Researcher: The surface to be covered is a helical face of RNA polymerase subunit sigma-70 from Bacteroidota, with aromatic side chains lying among charged and polar ones. The binder is a 63-residue minibinder.

Target sequence: MTQTEFKSCFDRWFDELRNYLTYRCGDSDLATDLVQEAYIKVWEKGLEYQGEKTKSLLYKVANEAWISQYRKRGSAEKYRMELQWTEEHNSTEDKLHYQELKERYERALARLPEKRRVVYLLSRVDHLSYPEIAQRLGLSVKAVEKRMKGALQDLRQLLDA

Starting binder: QFTSEDLELLRIVLKEAARRAKEAKRTGSETAEEIYEEIRAKYPGLQETHMEVVRSFLRRDLR

In silico complex, binder last:
């Protein structure tokens, strides 16, 4: 990834990623630190710029940084067990298919409207209840349910393509 | 091409830029350009391309 591409990624996606992490961790200052670290780590990899795949990598690296620093031991262990189970049980051919499915899933998440993606990730990755999501986002529980329904519909449609 | 030392310095400078931007948002006391110039003077060893990233962060955060 060139220096121009790195700056372009920063200019395009910084605010969106920070908003996501702020909703996830409840602390905009921490979110700023985590997003900055994610950009530096992606830059260190020297990877070629790949549009939406690069965006998905930024989200992945930022989530890993948050989990590494601040998730309680029990929550972090549960999250790692889910990832480890998927990776440990795949053959080489299954690992290639798993990687394709994972990339499709990450691209689909990145294409969701921001409001739907935030609710989906808070529910499925952070394991918040709908009342907890509602409180954090300043929404009614019914509005959270609507956004979650929309997110699931969008994901089914994107992943069937 | 950046060394691990160059990237570590960038980490330090971005953290300072974020702290300065937070204070400037609270007080209205400094602009993005004023903070940028002070950081540039304080960290002459930071590479120019990394300094442009710091400037871009400050401009966006204090927009």
């Amino acid at each position: 990834m060139t220096q121009t591409e790195f700056k372009s990624c920063f200019d395009r996606w910084f605010d969106e990623l920070r908003n996501y992490l702020t909703y996830r961790c409840g602390d905009s200052d921490l979110a700023t630190d985590l997003v900055q670290e994610a950009y530096i780590k992606v830059w260190e990899k020297g990877l070629e710029y790949q549009g939406e795949k690069t965006k998905s990598l930024l989200y992945k690296v930022a989530n890993e940084a948050w989990i590494s620093q601040y998730r309680k031991r029990g929550s972090a262990e549960k999250y790692r067990m889910e990832l480890q189970w998927t990776e440990e049980h795949n053959s080489t051919e299954d690992k290639l298919h798993y990687q394709e499915l994972k990339e499709r899933y990450e691209r689909a998440l990145a294409r969701l409207p921001e409001k739907r993606r935030v609710v989906y990730l808070l529910s499925r990755v952070d394991h918040l209840s709908y009342p907890e999501i509602a409180q954090r986002l300043g929404l009614s529980v019914k509005a959270v349910e609507k956004r979650m329904k929309g997110a699931l519909q969008d994901l089914r449609q994107l992943l069937d393509a | 091409q950046f060394t691990s030392e160059d990237l570590e310095l960038l980490r330090i400078v971005l953290k300072e830029a974020a702290r300065r931007a937070k204070e400037a948002k609270r007080t209205g006391s400094e602009t993005a350009e004023e903070i940028y110039e002070e950081i540039r003077a304080k960290y002459p060893g930071l590479q120019e391309t990394h300094m442009e990233v710091v400037r871009s962060f400050l401009r966006r955060d204090l927009r």

Modeller: The structures and binding effects we discuss are all computed estimates, which only experiments could confirm. The starting binder has no reliably predicted placement on the target. Each mutant is compared with the parent sequence, meaning the best design so far.

Researcher: Take F2L in the binder's opening loop, L14T and K15N in helix 1, and F57V in helix 3. None of the old residues has a known contact. Does predicted binding rise?

Modeller: No, it falls. This mutant has no dependable placement either, so contacts cannot explain the drop.

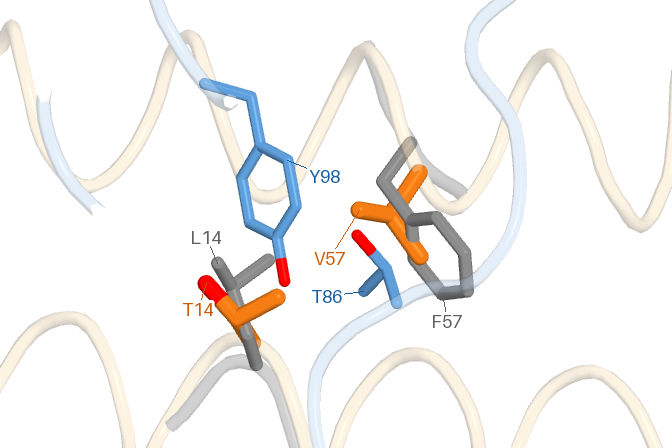
F57V and L14T near target T86 and Y98, with the old binder laid onto the new pose, old side chains gray, new ones orange and target residues blue. Throughout, dashed lines are the polar contacts of just the one model drawn; the discussion ignores those that don't recur across predictions.

Researcher: Can a mutant with K22Y in helix 1, F57T and R60K in helix 3, and R63Y at the tail out-bind the parent sequence?

Modeller: No, it is predicted to fall short. With neither design convincingly docked, the cause is unclear.

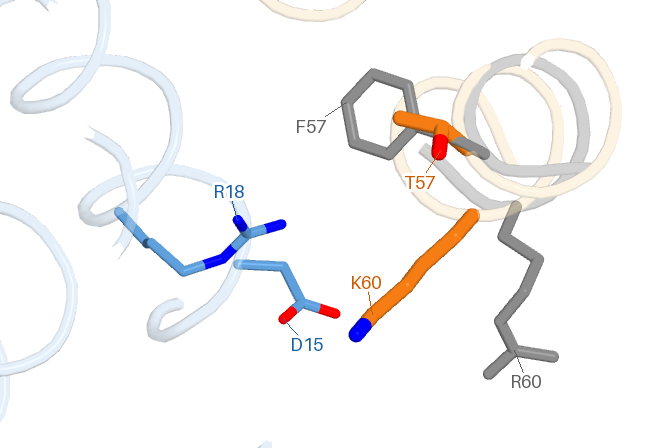
R60K and F57T near target D15 and R18, with the old binder laid onto the new pose.

Researcher: Suppose F2M, F57N and the helix 1 mutation L10Y were introduced. What would happen to binding?

Modeller: It would probably weaken, again without a trustworthy complex. All the mutants so far replace binder F57, but always alongside other mutations, so it cannot be singled out.

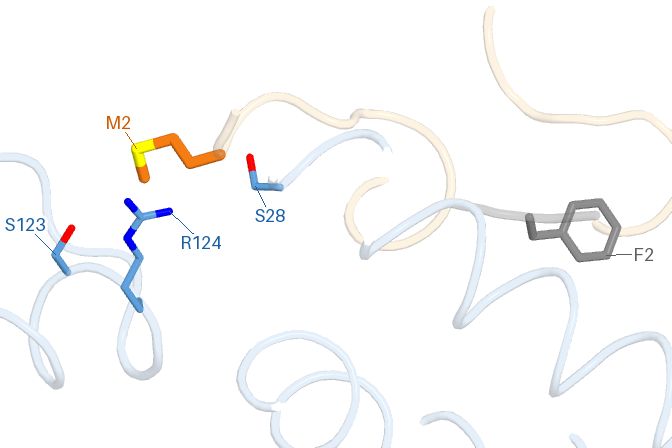
F2M near target S28, S123 and R124, with the old binder laid onto the new pose.

Researcher: Does predicted binding rise after E8K, L14F and A17V, all in helix 1?

Modeller: No, it drops. Larger hydrophobic side chains at 14 and 17, combined with a charge reversal at 8, still leave the binder's position uncertain.

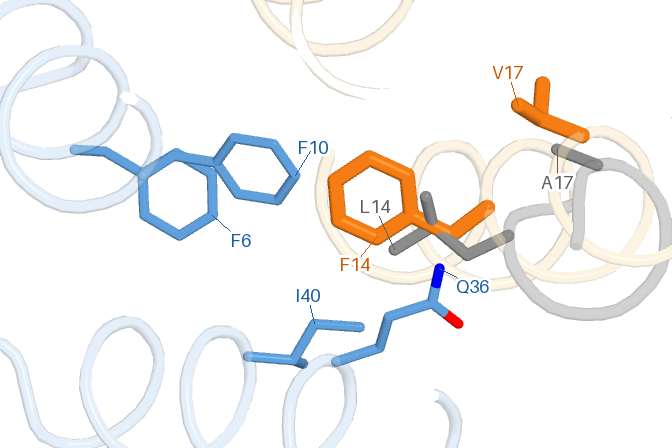
L14F and A17V with target F6, F10, Q36 and I40.

Researcher: Can F2L, L10F and L14F, together with D61E in helix 3, beat the parent sequence?

Modeller: Yes, in the predictions they can, and a definite interface appears. Binder L2 rests against target Q3 and W43. Binder F10 packs against target F6 and I40 and has a backbone hydrogen bond with Q36, while binder F14 meets target F10, F14 and Q36. Binder E61 forms a salt bridge with target R18, though it also lies near the like charge of D15.

The new rings plausibly cover the target's hydrophobic patch better than leucines do. Still, F2L and L14F have each appeared in a losing mutant, and no single mutation can take the credit. This becomes the parent sequence.

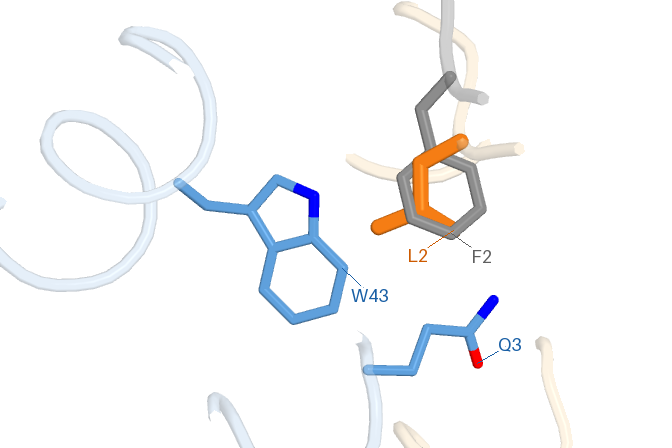
F2L with target Q3 and W43.

Researcher: Binder R11, in helix 1, has a salt bridge to target E37, a backbone hydrogen bond with Q36 and packing against I40. What would R11L alone do to binding?

Modeller: It would probably weaken it, and the placement becomes uncertain again. Leucine could offer I40 a hydrophobic surface but has no charge for E37, which suggests that arginine's charged tip matters here.

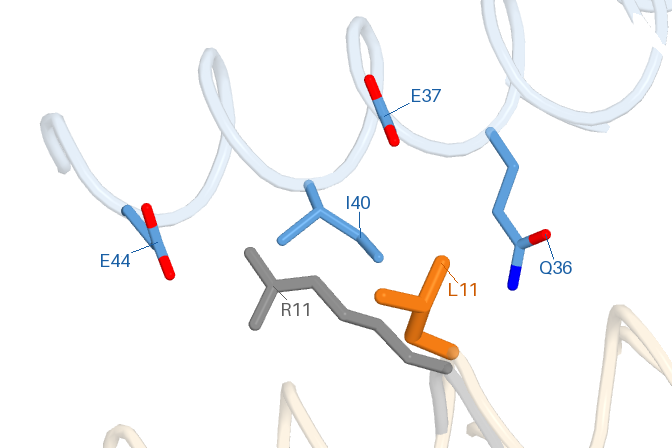
R11L with target Q36, E37, I40 and E44.

Researcher: Consider L2Y, F10N, K15M and S56N. Binder L2 lies on target Q3 and W43, and binder F10 on F6 and I40. Binder K15 only grazes target D33 and Q36, as S56 in helix 3 does K7 and D11. Does predicted binding rise?

Modeller: No, it falls sharply, with no reliable complex. Putting a small, polar asparagine on the hydrophobic patch is a plausible cause, though the other mutations may contribute.

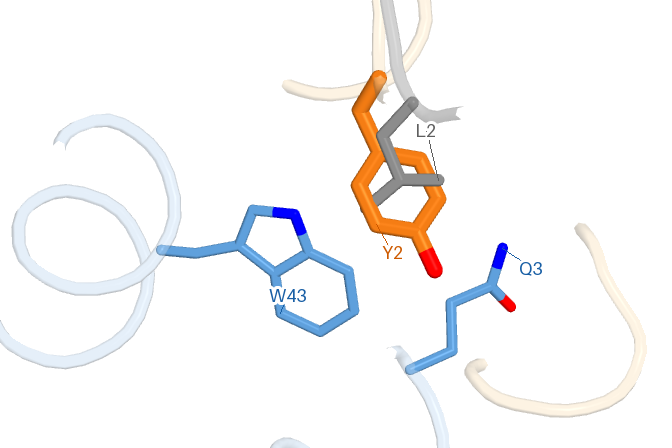
L2Y with target Q3 and W43, with the mutant laid onto the parent's pose.

Researcher: Can L2T, R11N, E52D and R60A out-bind the parent sequence? Binder L2 and R11 have the contacts just described. In helix 3, E52 leans on target K7 and R60 pairs with target D15.

Modeller: No, the prediction falls far short and gives no clear placement. The mutant removes the positive charges facing target E37 and D15 and shortens the other side chains, so several losses probably add up.

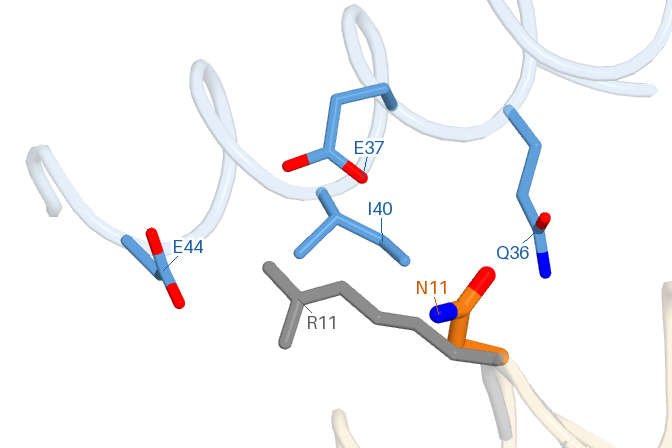
R11N with target Q36, E37, I40 and E44, with the mutant laid onto the parent's pose.

Researcher: Suppose we introduce L2F, K25A and T49V. Binder L2 contacts target Q3 and W43, and K25 in helix 1 has no lasting contact. T49 in helix 3 hydrogen-bonds to target Q3 and packs against Q3 and K7. What happens to binding?

Modeller: It would likely improve. The restored F2 meets the same target residues, A25 stays clear of the target, and V49 keeps only the packing on Q3. Elsewhere, binder K15 gains a salt bridge to target D33 and binder S56 a hydrogen bond to target K7, while binder R11 loses its backbone bond with Q36. A ring may suit W43 better, or the binder may settle differently overall. All three mutations pass into the parent sequence.

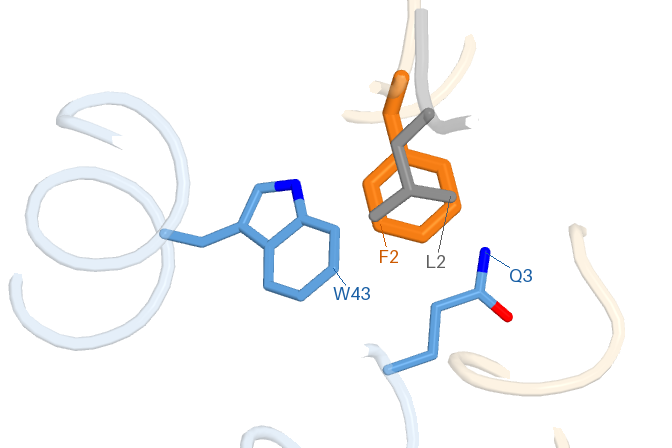
L2F with target Q3 and W43.

Researcher: Now take A18R, F57Y, R60Y and E61R. Binder A18 brushes target T32, and F57 packs against target F14. Binder R60 pairs with target D11 and D15, and E61 with target R18. Does predicted binding rise?

Modeller: No, it falls steeply, and the docking is unreliable. Tyrosine at 60 gives up the charge facing the acids, and arginine at 61 would face another arginine. That mismatch is a likely contributor.

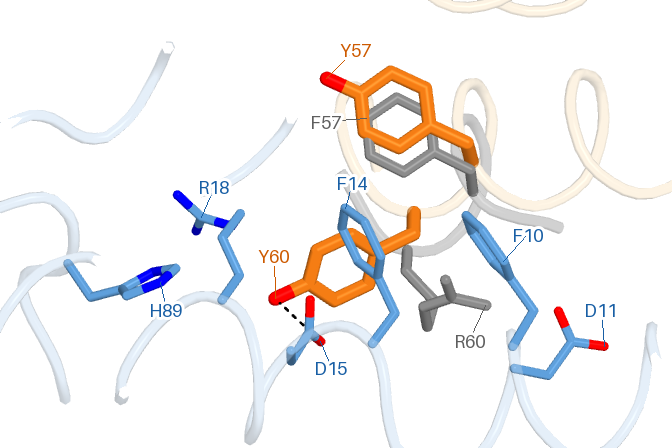
R60Y and F57Y with target F10, D11, F14, D15, R18 and H89.

Researcher: Can F10K, V49L and E52Y do better? Binder F10 sits on target F6 and I40, V49 on target Q3, and E52 on target K7.

Modeller: No, predicted binding is weaker, with no settled placement. Burying a charged lysine against F6 and I40 would be costly, although the larger side chains at 49 and 52 could also interfere.

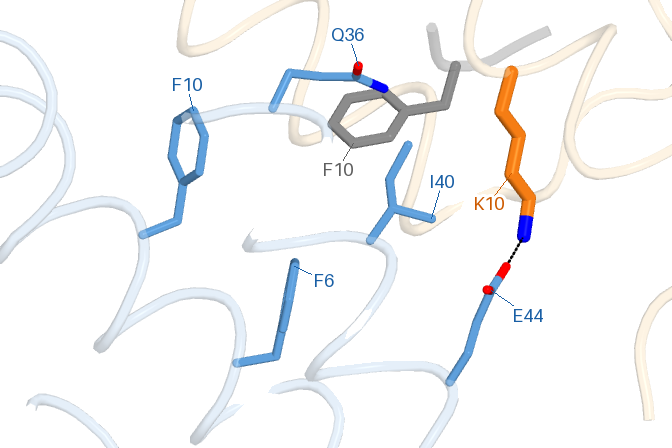
F10K with target F6, F10, Q36, I40 and E44.

Researcher: What would L7F, K15L, S56A and E61R do to binding? Binder L7, in helix 1, packs against target I40 and E44. Binder K15, S56 and E61 have polar links to target D33, K7 and R18, respectively.

Modeller: They would probably weaken it greatly, leaving no credible complex. None of the replacements can keep those polar links, and phenylalanine may crowd the space that leucine fills.

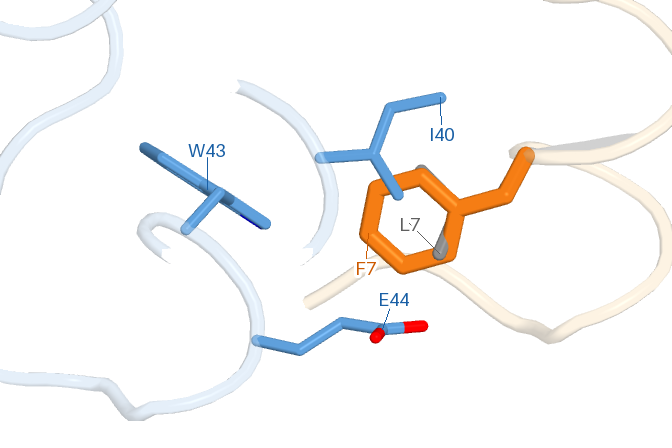
L7F with target I40, W43 and E44, with the mutant laid onto the parent's pose.

Researcher: Pair L7F with R11Q, S56D and E61A instead. The old residues touch target I40 and E44, E37 and I40, K7, and R18, in that order. Does predicted binding rise?

Modeller: No, it drops a long way, and the placement is lost. Glutamine and alanine cannot form the salt bridges to E37 and R18. Aspartate might suit target K7, but it also brings negative charge near D11. L7F is never tested alone, so its share is unknown.

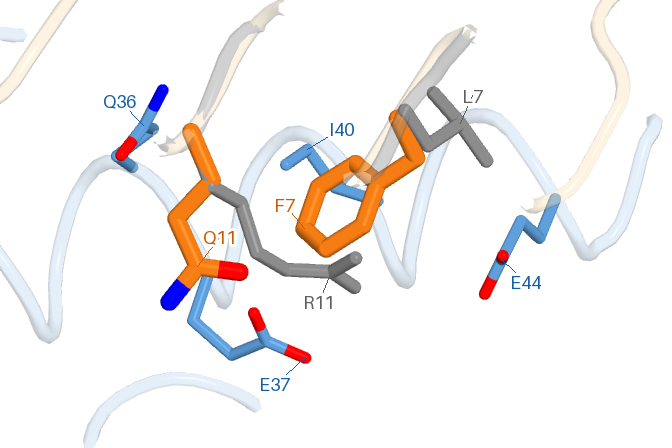
L7F and R11Q with target Q36, E37, I40 and E44, with the mutant laid onto the parent's pose.

Researcher: Can F2V, F10W and H50R out-bind the parent sequence? Binder F2 covers target Q3 and W43, binder F10 covers F6 and I40, and H50 in helix 3 only just reaches F6.

Modeller: No, they are predicted to fall well short, with no firm docking. Valine offers W43 less surface, tryptophan may be too bulky, and arginine puts a charge beside target F6. Any of these could be responsible.

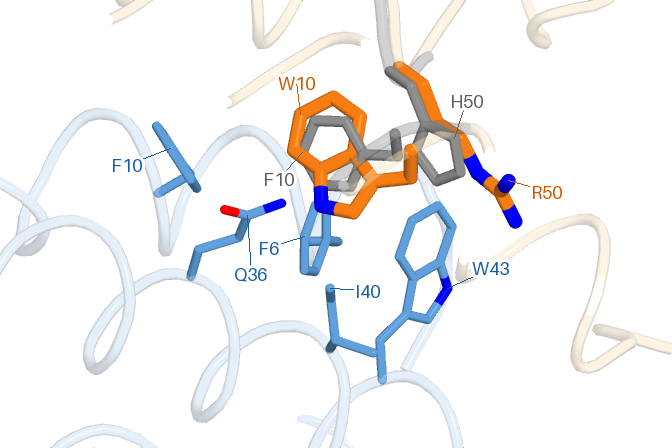
F10W and H50R with target F6, F10, Q36, I40 and W43.

Researcher: Suppose A18G, F57Y, R60Q and E61K were introduced. The old residues face target T32, F14, the D11 and D15 pair, and R18, respectively. What would happen to binding?

Modeller: It would probably be much weaker, and the model cannot place the binder reliably. The charges at 60 and 61 again stop complementing the target, and glycine may also loosen helix 1.

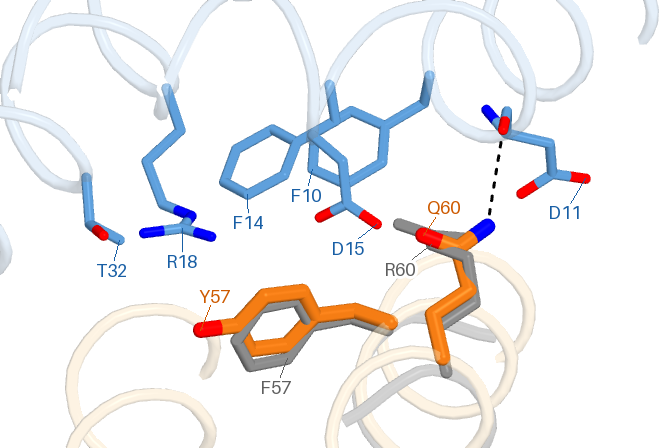
R60Q and F57Y with target F10, D11, F14, D15, R18 and T32.

Researcher: Does predicted binding rise after K15A, S56T and E61K? These replace the binder's partners for target D33, K7 and R18.

Modeller: No, it falls heavily, with no dependable placement. Lysine at 61 might seem to suit nearby target D15, but every mutant that removes this glutamate fares much worse. That hints that pairing with R18 matters more, although other mutations always come along.

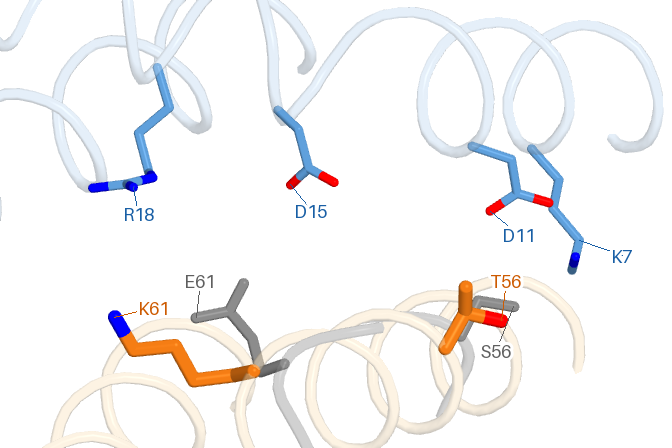
S56T and E61K with target K7, D11, D15 and R18.

Researcher: Can H50L alone out-bind the parent sequence? The histidine makes only glancing contact with target F6.

Modeller: Yes, by a large predicted margin. Binder L50 now packs against target F6. Binder F2 also reaches that ring, and Q47, in a binder loop, gains a hydrogen bond to target Q3. Leucine probably completes a hydrophobic cluster around F6 that the more polar histidine leaves open. H50L is kept.

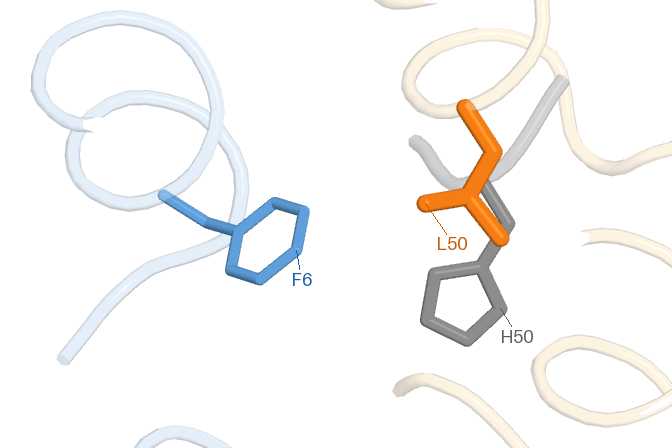
H50L with target F6.

Researcher: Which design is best overall, and what does this target want from a binder?

Modeller: The H50L mutant is best, with a confidently modelled interface and far better predicted binding than the start. It carries L10F, L14F, K25A, T49V, H50L and D61E.

Final binder: QFTSEDLELFRIVFKEAARRAKEAARTGSETAEEIYEEIRAKYPGLQEVLMEVVRSFLRRELR

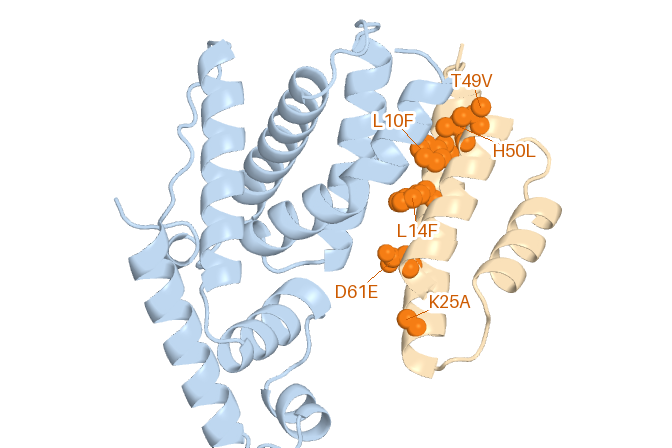
The whole final complex, with the target pale blue, the binder pale orange and side chains that differ from the start as orange spheres.

Modeller: The predictions favor a hydrophobic center. Binder F2, L7, F10, F14, L50, V53 and F57 together cover target F6, F10, F14, I40 and W43, with phenylalanine at 10 and 14 and leucine at 50.

Around it, they favor matching charges: binder R11 for target E37, K15 for D33, K22 for D29, R60 for D11 and D15, and E61 for R18. Binder Q47 and S56 add hydrogen bonds to target Q3 and K7.

The evidence is firmest for R11 and L50, the positions changed alone. More tentatively, the predictions argue against polar, charged or oversized side chains beside target F6, against removing the positive charge at binder position 60, and against a positive charge at 61, facing target R18.